The target is a lipocalin-like domain-containing protein from the Chryseobacterium group.

Target sequence: MKFSLLFFFNFLLIFTSCTDPNKDEDLKKRELTLINKEQEFAAKQKDYEELKMMRDSLQSLSDTTLVAKVPEKILGRWNGKMICTESNCSDYVIGDLRNDIWEFKTDSVKITNKSGGERWYSLQVIGSELRINSDIEPLNNNKTEIILQLPTENSDRMKGNREIVRENCTSKFSVDLEKIKK

Starting binder sequence: SLSSAELEAIIAILQFMVARLKRLKEENAGNPELVRRLEMIIRILQQRIWDLGEELFDAQYKERQRRRRRQ

Structure prediction before any mutation:
Amino acid sequence: MKFSLLFFFNFLLIFTSCTDPNKDEDLKKRELTLINKEQEFAAKQKDYEELKMMRDSLQSLSDTTLVAKVPEKILGRWNGKMICTESNCSDYVIGDLRNDIWEFKTDSVKITNKSGGERWYSLQVIGSELRINSDIEPLNNNKTEIILQLPTENSDRMKGNREIVRENCTSKFSVDLEKIKK
Amino acid sequence: SLSSAELEAIIAILQFMVARLKRLKEENAGNPELVRRLEMIIRILQQRIWDLGEELFDAQYKERQRRRRRQ
């Protein structure tokens, strides 16, 4: 327990490195009462910071390369429906349904799930396909690839597939997006 | 391993932390280094909420299946 308290102290210092130490201590006291299982989160934060340093280095190289040009038609918010079609993972069952909000920007897409969690993915346009992946995943060892067919001139829908690769299993989903009208 | 109730509690706490960090970022908009650090932490928490949301979906499914077998 003592080393866990020191770890929480270090975590809070990341928040307040430019602030008064007395305010730091008050913030730490309030946050320590919020969650008993936060220890797992804190341990993974160090690994995330290492991965982000690697990504920042790689992004500086990619900033001089080809930028995927996303058609104006797909920009904005879309209702996403994903249905599990294949799975040898115990926590995904064929027929499982996910409903998310997808927001397409010029070089990225943000997906927000029902719990309010967000993930950001890079976009590439290759031929008639929109390819979406993440260079770095969280420490749960999941890798995601999503391939969508760009909509035809008269369609507000995109369809495709998502594959989630974990350490010991793979799951596949069909993806169906419908543009949100204003 | 974690129940749906335990997952919901953890998610709610993380959502609360994200809301507080967003307010802190707004209150300190004139400090670019602090804003950058807060944005990094917020993004990490949002990714964790995503992962726990997936675990919550699975836990709820298993709990519904258990209840149906008893009825």

All structures, and the effect of every substitution, are computational predictions rather than measurements.

The first candidate carries p.Leu21Phe in the binder's first helix, where leucine makes no lasting contact with the target. Its predicted binding is probably indistinguishable from that of the starting sequence, which remains the working design. The variant cannot be placed reliably on the target, so its contacts offer no explanation.

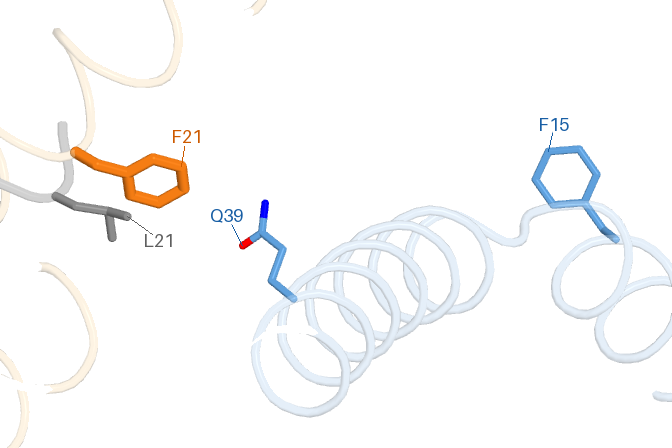
Binder p.Leu21Phe with target Phe15 and Gln39, showing the old side chain in gray, the new in orange and target residues in blue. Each close-up shows one of several predicted models, with close polar atoms joined by dashes; the text counts only contacts that most of the models share.

In the second helix, p.Trp50Gly removes a side chain that lies against target Ile111, Thr112, Asn113, Gly117, Glu118 and Arg119; the residue also forms a backbone hydrogen bond to Asn113. Predicted engagement of the target wanes. No dependable binding mode emerges, plausibly because glycine leaves this broad surface uncovered.

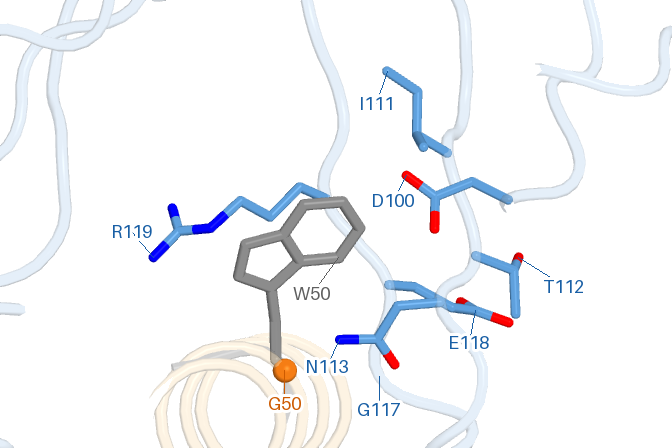
Binder p.Trp50Gly, overlaid on the earlier pose, with target Ile111, Asn113 and Arg119.

The pair p.Gln46Lys/p.Trp50Ala replaces the same tryptophan and a glutamine that touches target Glu118 and hydrogen-bonds to it backbone to backbone. According to the prediction, this variant binds worse than the working design. Its position on the target is uncertain. Loss of the ring is the likelier cause, given the glycine result, although the substitutions are not separated.

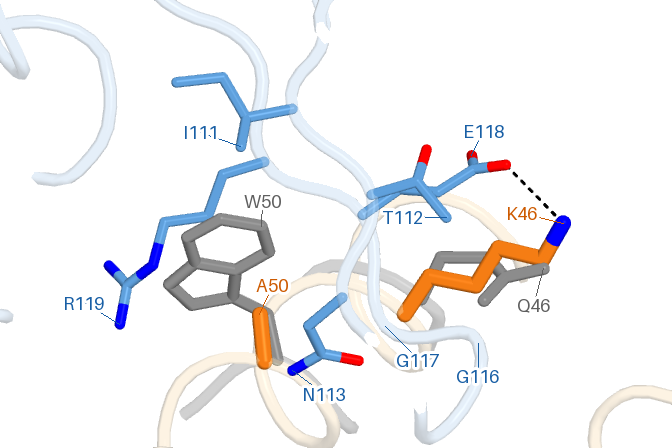
Binder p.Gln46Lys/p.Trp50Ala with target Ile111, Asn113 and Glu118.

Next, p.Trp50Leu/p.Phe57Gln changes the tryptophan along with a phenylalanine resting on target Asp96 and Arg98. The pair is likely a setback for modelled binding. The complex is too uncertain to assign contacts. Leucine may be a poor replacement for a flat ring, but either substitution could contribute.

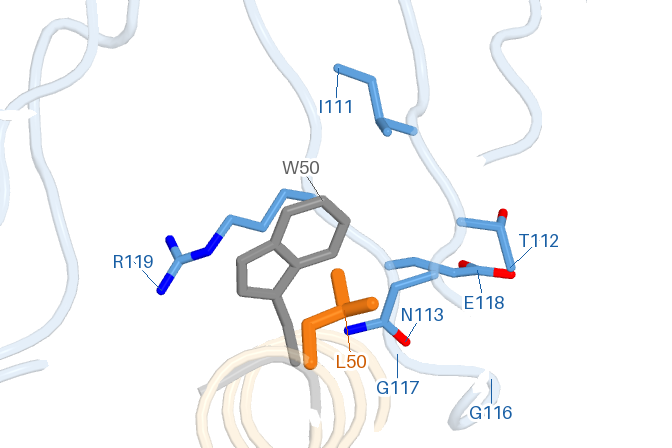
Binder p.Trp50Leu, overlaid on the earlier pose, with target Ile111, Gly117 and Arg119.

With p.Phe57Asp, only the ring against target Asp96 and Arg98 is replaced. The prediction flags this candidate as probably tighter, and it becomes the working design. Asp57 stays against target Arg98 and forms a salt bridge with Lys114. The binder shifts: its Tyr61 reaches target Gly95, and its Glu54 gains a backbone hydrogen bond to target Arg98 while approaching the like-charged Asp100. Removing aromatic bulk probably lets the helix settle better; how much the salt bridge adds is unclear.

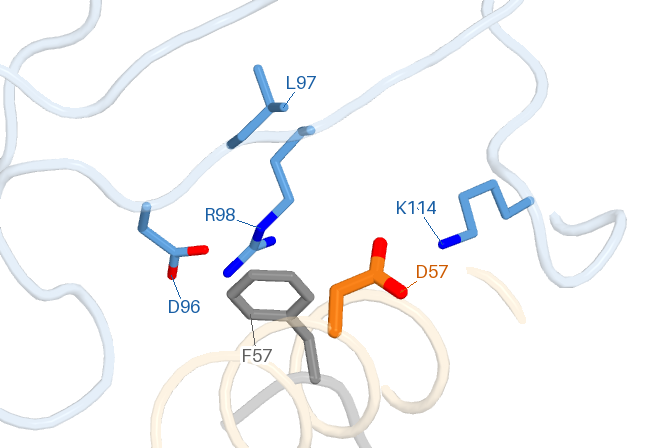
Binder p.Phe57Asp with target Asp96, Arg98 and Lys114.

The candidate p.Trp50Thr/p.Tyr61Asn exchanges the tryptophan, and a tyrosine lying on target Val93, Gly95 and Asp96, for small polar residues. Computed engagement falls sharply. No reliable placement remains, suggesting that the interface cannot spare both aromatic surfaces, though their separate shares are unknown.

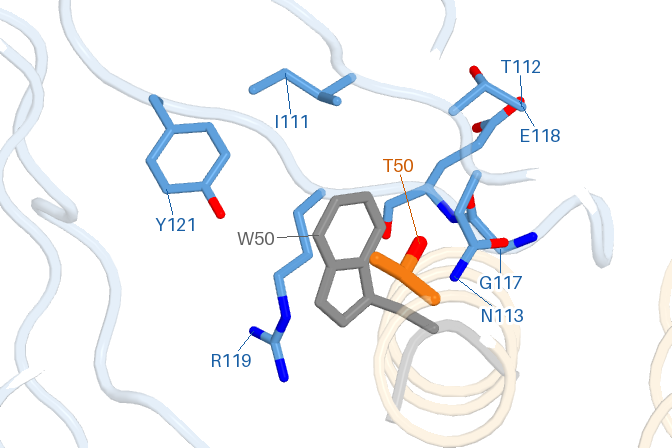
Binder p.Trp50Thr, overlaid on the earlier pose, with target Ile111, Asn113 and Arg119.

The substitution p.Asp58Gly removes a carboxylate that touches target Asp91 and sits close to Asp96. According to the prediction, the variant binds far better, and it is carried forward. Gly58 only grazes target Asp91, Asp96 and Arg98, while binder Glu54 gains a hydrogen bond to target Asn113. Relief of charge repulsion, perhaps with room for a closer approach, probably outweighs glycine's usual cost to helix stability.

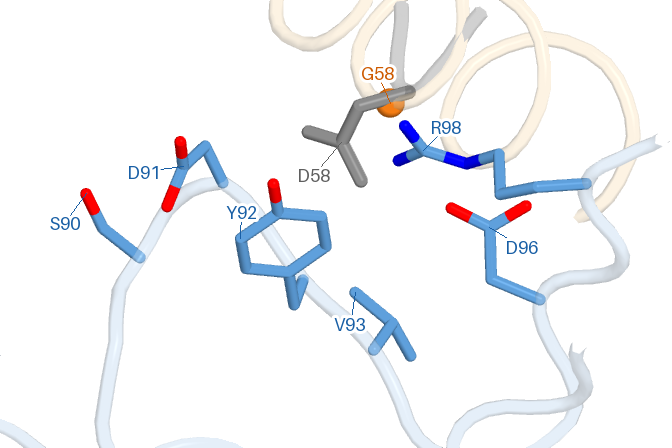
Binder p.Asp58Gly with target Asp91, Asp96 and Arg98.

In p.Gln46Lys/p.Arg48Glu, the glutamine beside target Glu118 changes together with an arginine that merely brushes target Leu139. The pair is likely an improvement in predicted binding, and both substitutions enter the working design. The binder repositions, with Lys46 keeping the packing and backbone hydrogen bond to target Glu118 and adding a salt bridge to it. Binder Glu48 has no persistent partner. The new charge pair is a plausible reason, but neither substitution is tested alone.

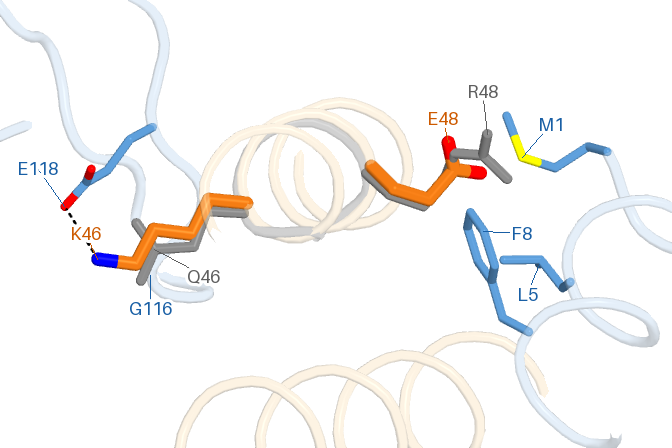
Binder p.Gln46Lys/p.Arg48Glu, with the old binder overlaid on the new pose, alongside target Gly116 and Glu118.

The next candidate, p.Asp57Trp, replaces an aspartate that now forms salt bridges with both target Arg98 and Lys114. It is flagged as probably looser in the prediction and is set aside. Trp57 lies against target Arg98, Asn113 and Lys114 without either bridge. Binder Trp50 gains contact with target Asp100, but binder Glu54 loses its hydrogen bond to Asn113. As with phenylalanine, a bulky ring seems to fit this polar site poorly.

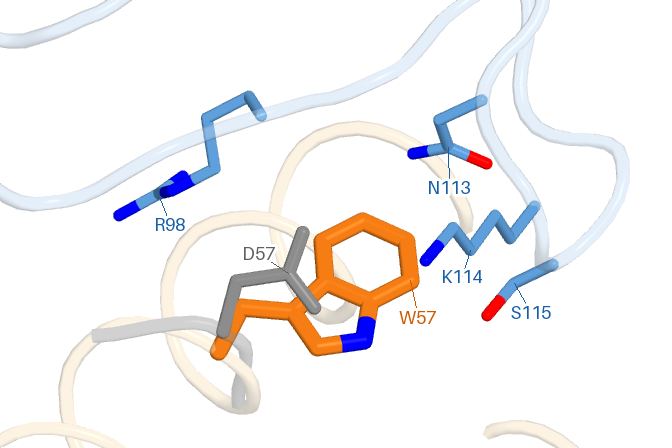
Binder p.Asp57Trp with target Arg98, Asn113 and Lys114.

With p.Gln47Glu, an acid replaces a glutamine that contacts target Arg119 and Glu137 and hydrogen-bonds to the latter. Predicted engagement persists essentially unchanged, and the working design keeps glutamine. Glu47 forms a salt bridge with target Arg119 but loses Glu137, so gain and loss may cancel.

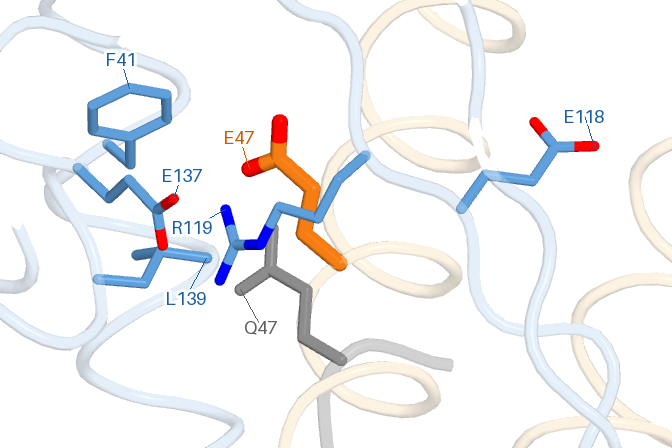
Binder p.Gln47Glu with target Arg119 and Glu137.

The substitution p.Asp57Met puts a flexible, neutral chain in place of the aspartate paired with target Arg98 and Lys114. According to the prediction, it binds about as well as the working design, which stands. Met57 rests on Arg98 without salt bridges, and binder Met17 picks up target Phe8. That contact may compensate, but the result suggests that avoiding a ring at position 57 matters more than carrying a charge.

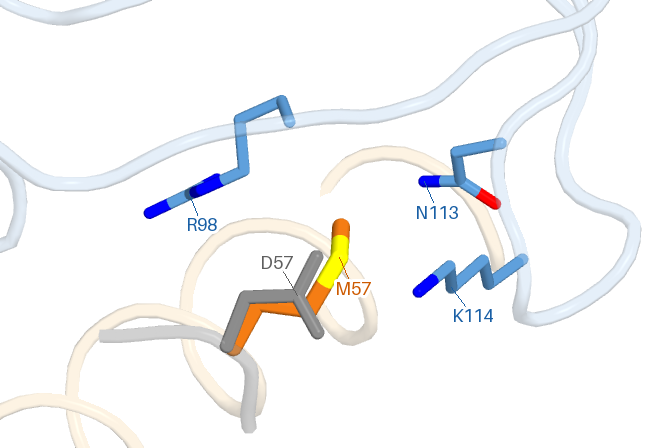
Binder p.Asp57Met with target Arg98, Asn113 and Lys114.

The pair p.Ile13Trp/p.Gly58Leu enlarges a first-helix isoleucine with no stable target contact and the glycine skimming target Asp91, Asp96 and Arg98. It is likely a setback for computed binding and is not retained. Trp13 meets target Phe8 and Leu12, binder Met17 also reaches Phe8, and Leu58 meets target Asp91 and Val93. However, binder Glu54 loses its hydrogen bond to target Tyr92, and binder Lys62 loses its hold on target Ser90 and Val93. Leucine may wedge the helix away from this loop, although an effect of Trp13 cannot be excluded.

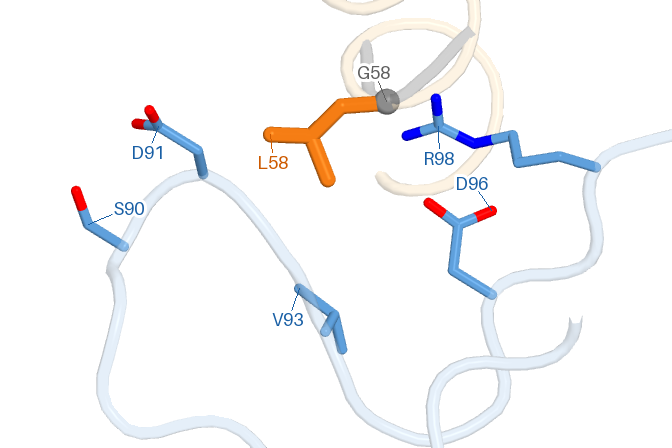
Binder p.Gly58Leu, with the old binder overlaid on the new pose, alongside target Ser90, Asp91 and Val93.

Next, p.Glu54His alters a glutamate that hydrogen-bonds to target Tyr92 and Asn113, holds Arg98 through a salt bridge and a backbone hydrogen bond, and lies near Asp100. The prediction flags it as probably far looser than the working design. His54 touches and hydrogen-bonds to Arg98, but the salt bridge and the links to Tyr92 and Asn113 disappear. Binder Tyr61 trades contact with target Asp96 for a hydrogen bond to the Ile94 backbone. The carboxylate's network appears to be worth much more than any repulsion from Asp100 costs.

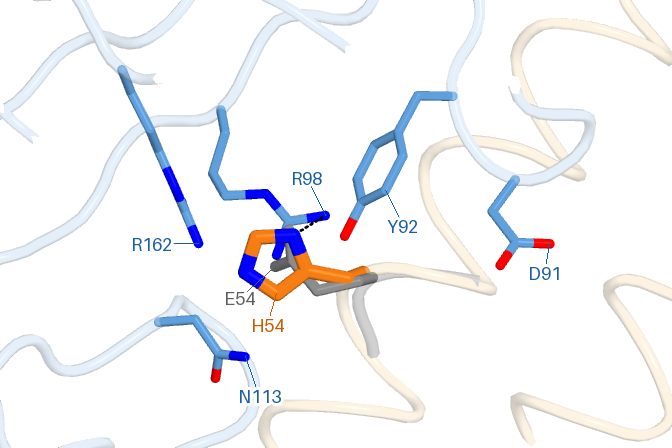
Binder p.Glu54His with target Tyr92, Arg98 and Asn113.

The candidate p.Gln47Glu/p.Trp50Phe changes the glutamine beside target Arg119 and Glu137 and the tryptophan covering target Ile111 to Asn113 and Gly117 to Arg119. Modelled engagement stays about level, and neither substitution is kept. In a shifted pose, Phe50 preserves the tryptophan's contacts except Thr112, and Glu47 touches Arg119 without a salt bridge. Binder Glu54 exchanges its hydrogen bond to target Asn113 for a salt bridge with Arg162. A smaller aromatic ring apparently covers enough of the surface.

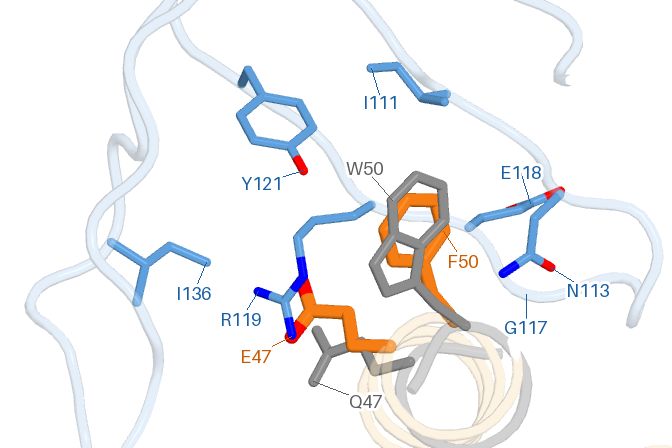
Binder p.Gln47Glu/p.Trp50Phe with target Ile111, Asn113 and Arg119.

In p.Glu33Arg/p.Trp50Phe, the same tryptophan replacement accompanies a charge reversal at a second-helix position without sustained target contact. The pair is likely a wash for predicted binding, leaving the working design in place. Arg33 finds no steady partner, Phe50 again gives up only target Thr112, and binder Glu54 again swaps target Asn113 for Arg162. The recurrence suggests that phenylalanine is tolerated and prompts this rearrangement.

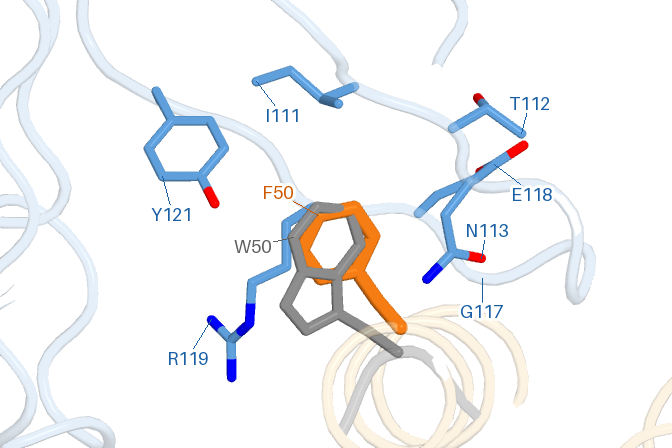
Binder p.Trp50Phe with target Ile111, Thr112, Asn113 and Arg119.

The best design overall carries p.Gln46Lys/p.Arg48Glu/p.Phe57Asp/p.Asp58Gly. It is predicted to bind far better than the starting sequence, through a confidently modelled interface.

Final binder sequence: SLSSAELEAIIAILQFMVARLKRLKEENAGNPELVRRLEMIIRILKQEIWDLGEELDGAQYKERQRRRRRQ

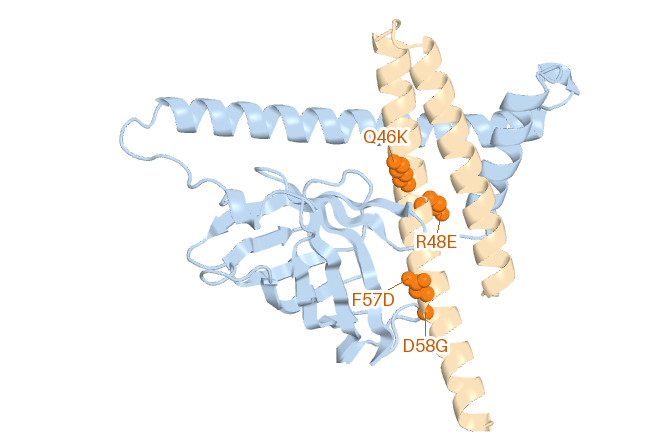
The final complex, with the target in pale blue, the binder in pale orange and side chains that differ from the start as orange spheres.

Against this target, the predictions favor an interface carried by the binder's second helix. At its center are an aromatic ring at position 50, either tryptophan or phenylalanine, and a glutamate at 54 linking target Tyr92, Arg98 and Asn113. Glycine is favored at 58, opposite target Asp91 and Asp96, and aspartate or methionine at 57, beside target Arg98. Lysine at 46, facing target Glu118, is favored in combination with glutamate at 48, while position 47 accepts glutamine or glutamate. Binder Tyr61 and Lys62 contact the region around target Val93, though their individual value is untested. The predictions argue against small or aliphatic residues at 50, histidine at 54, aromatic rings at 57, and aspartate or, less certainly, bulk at 58.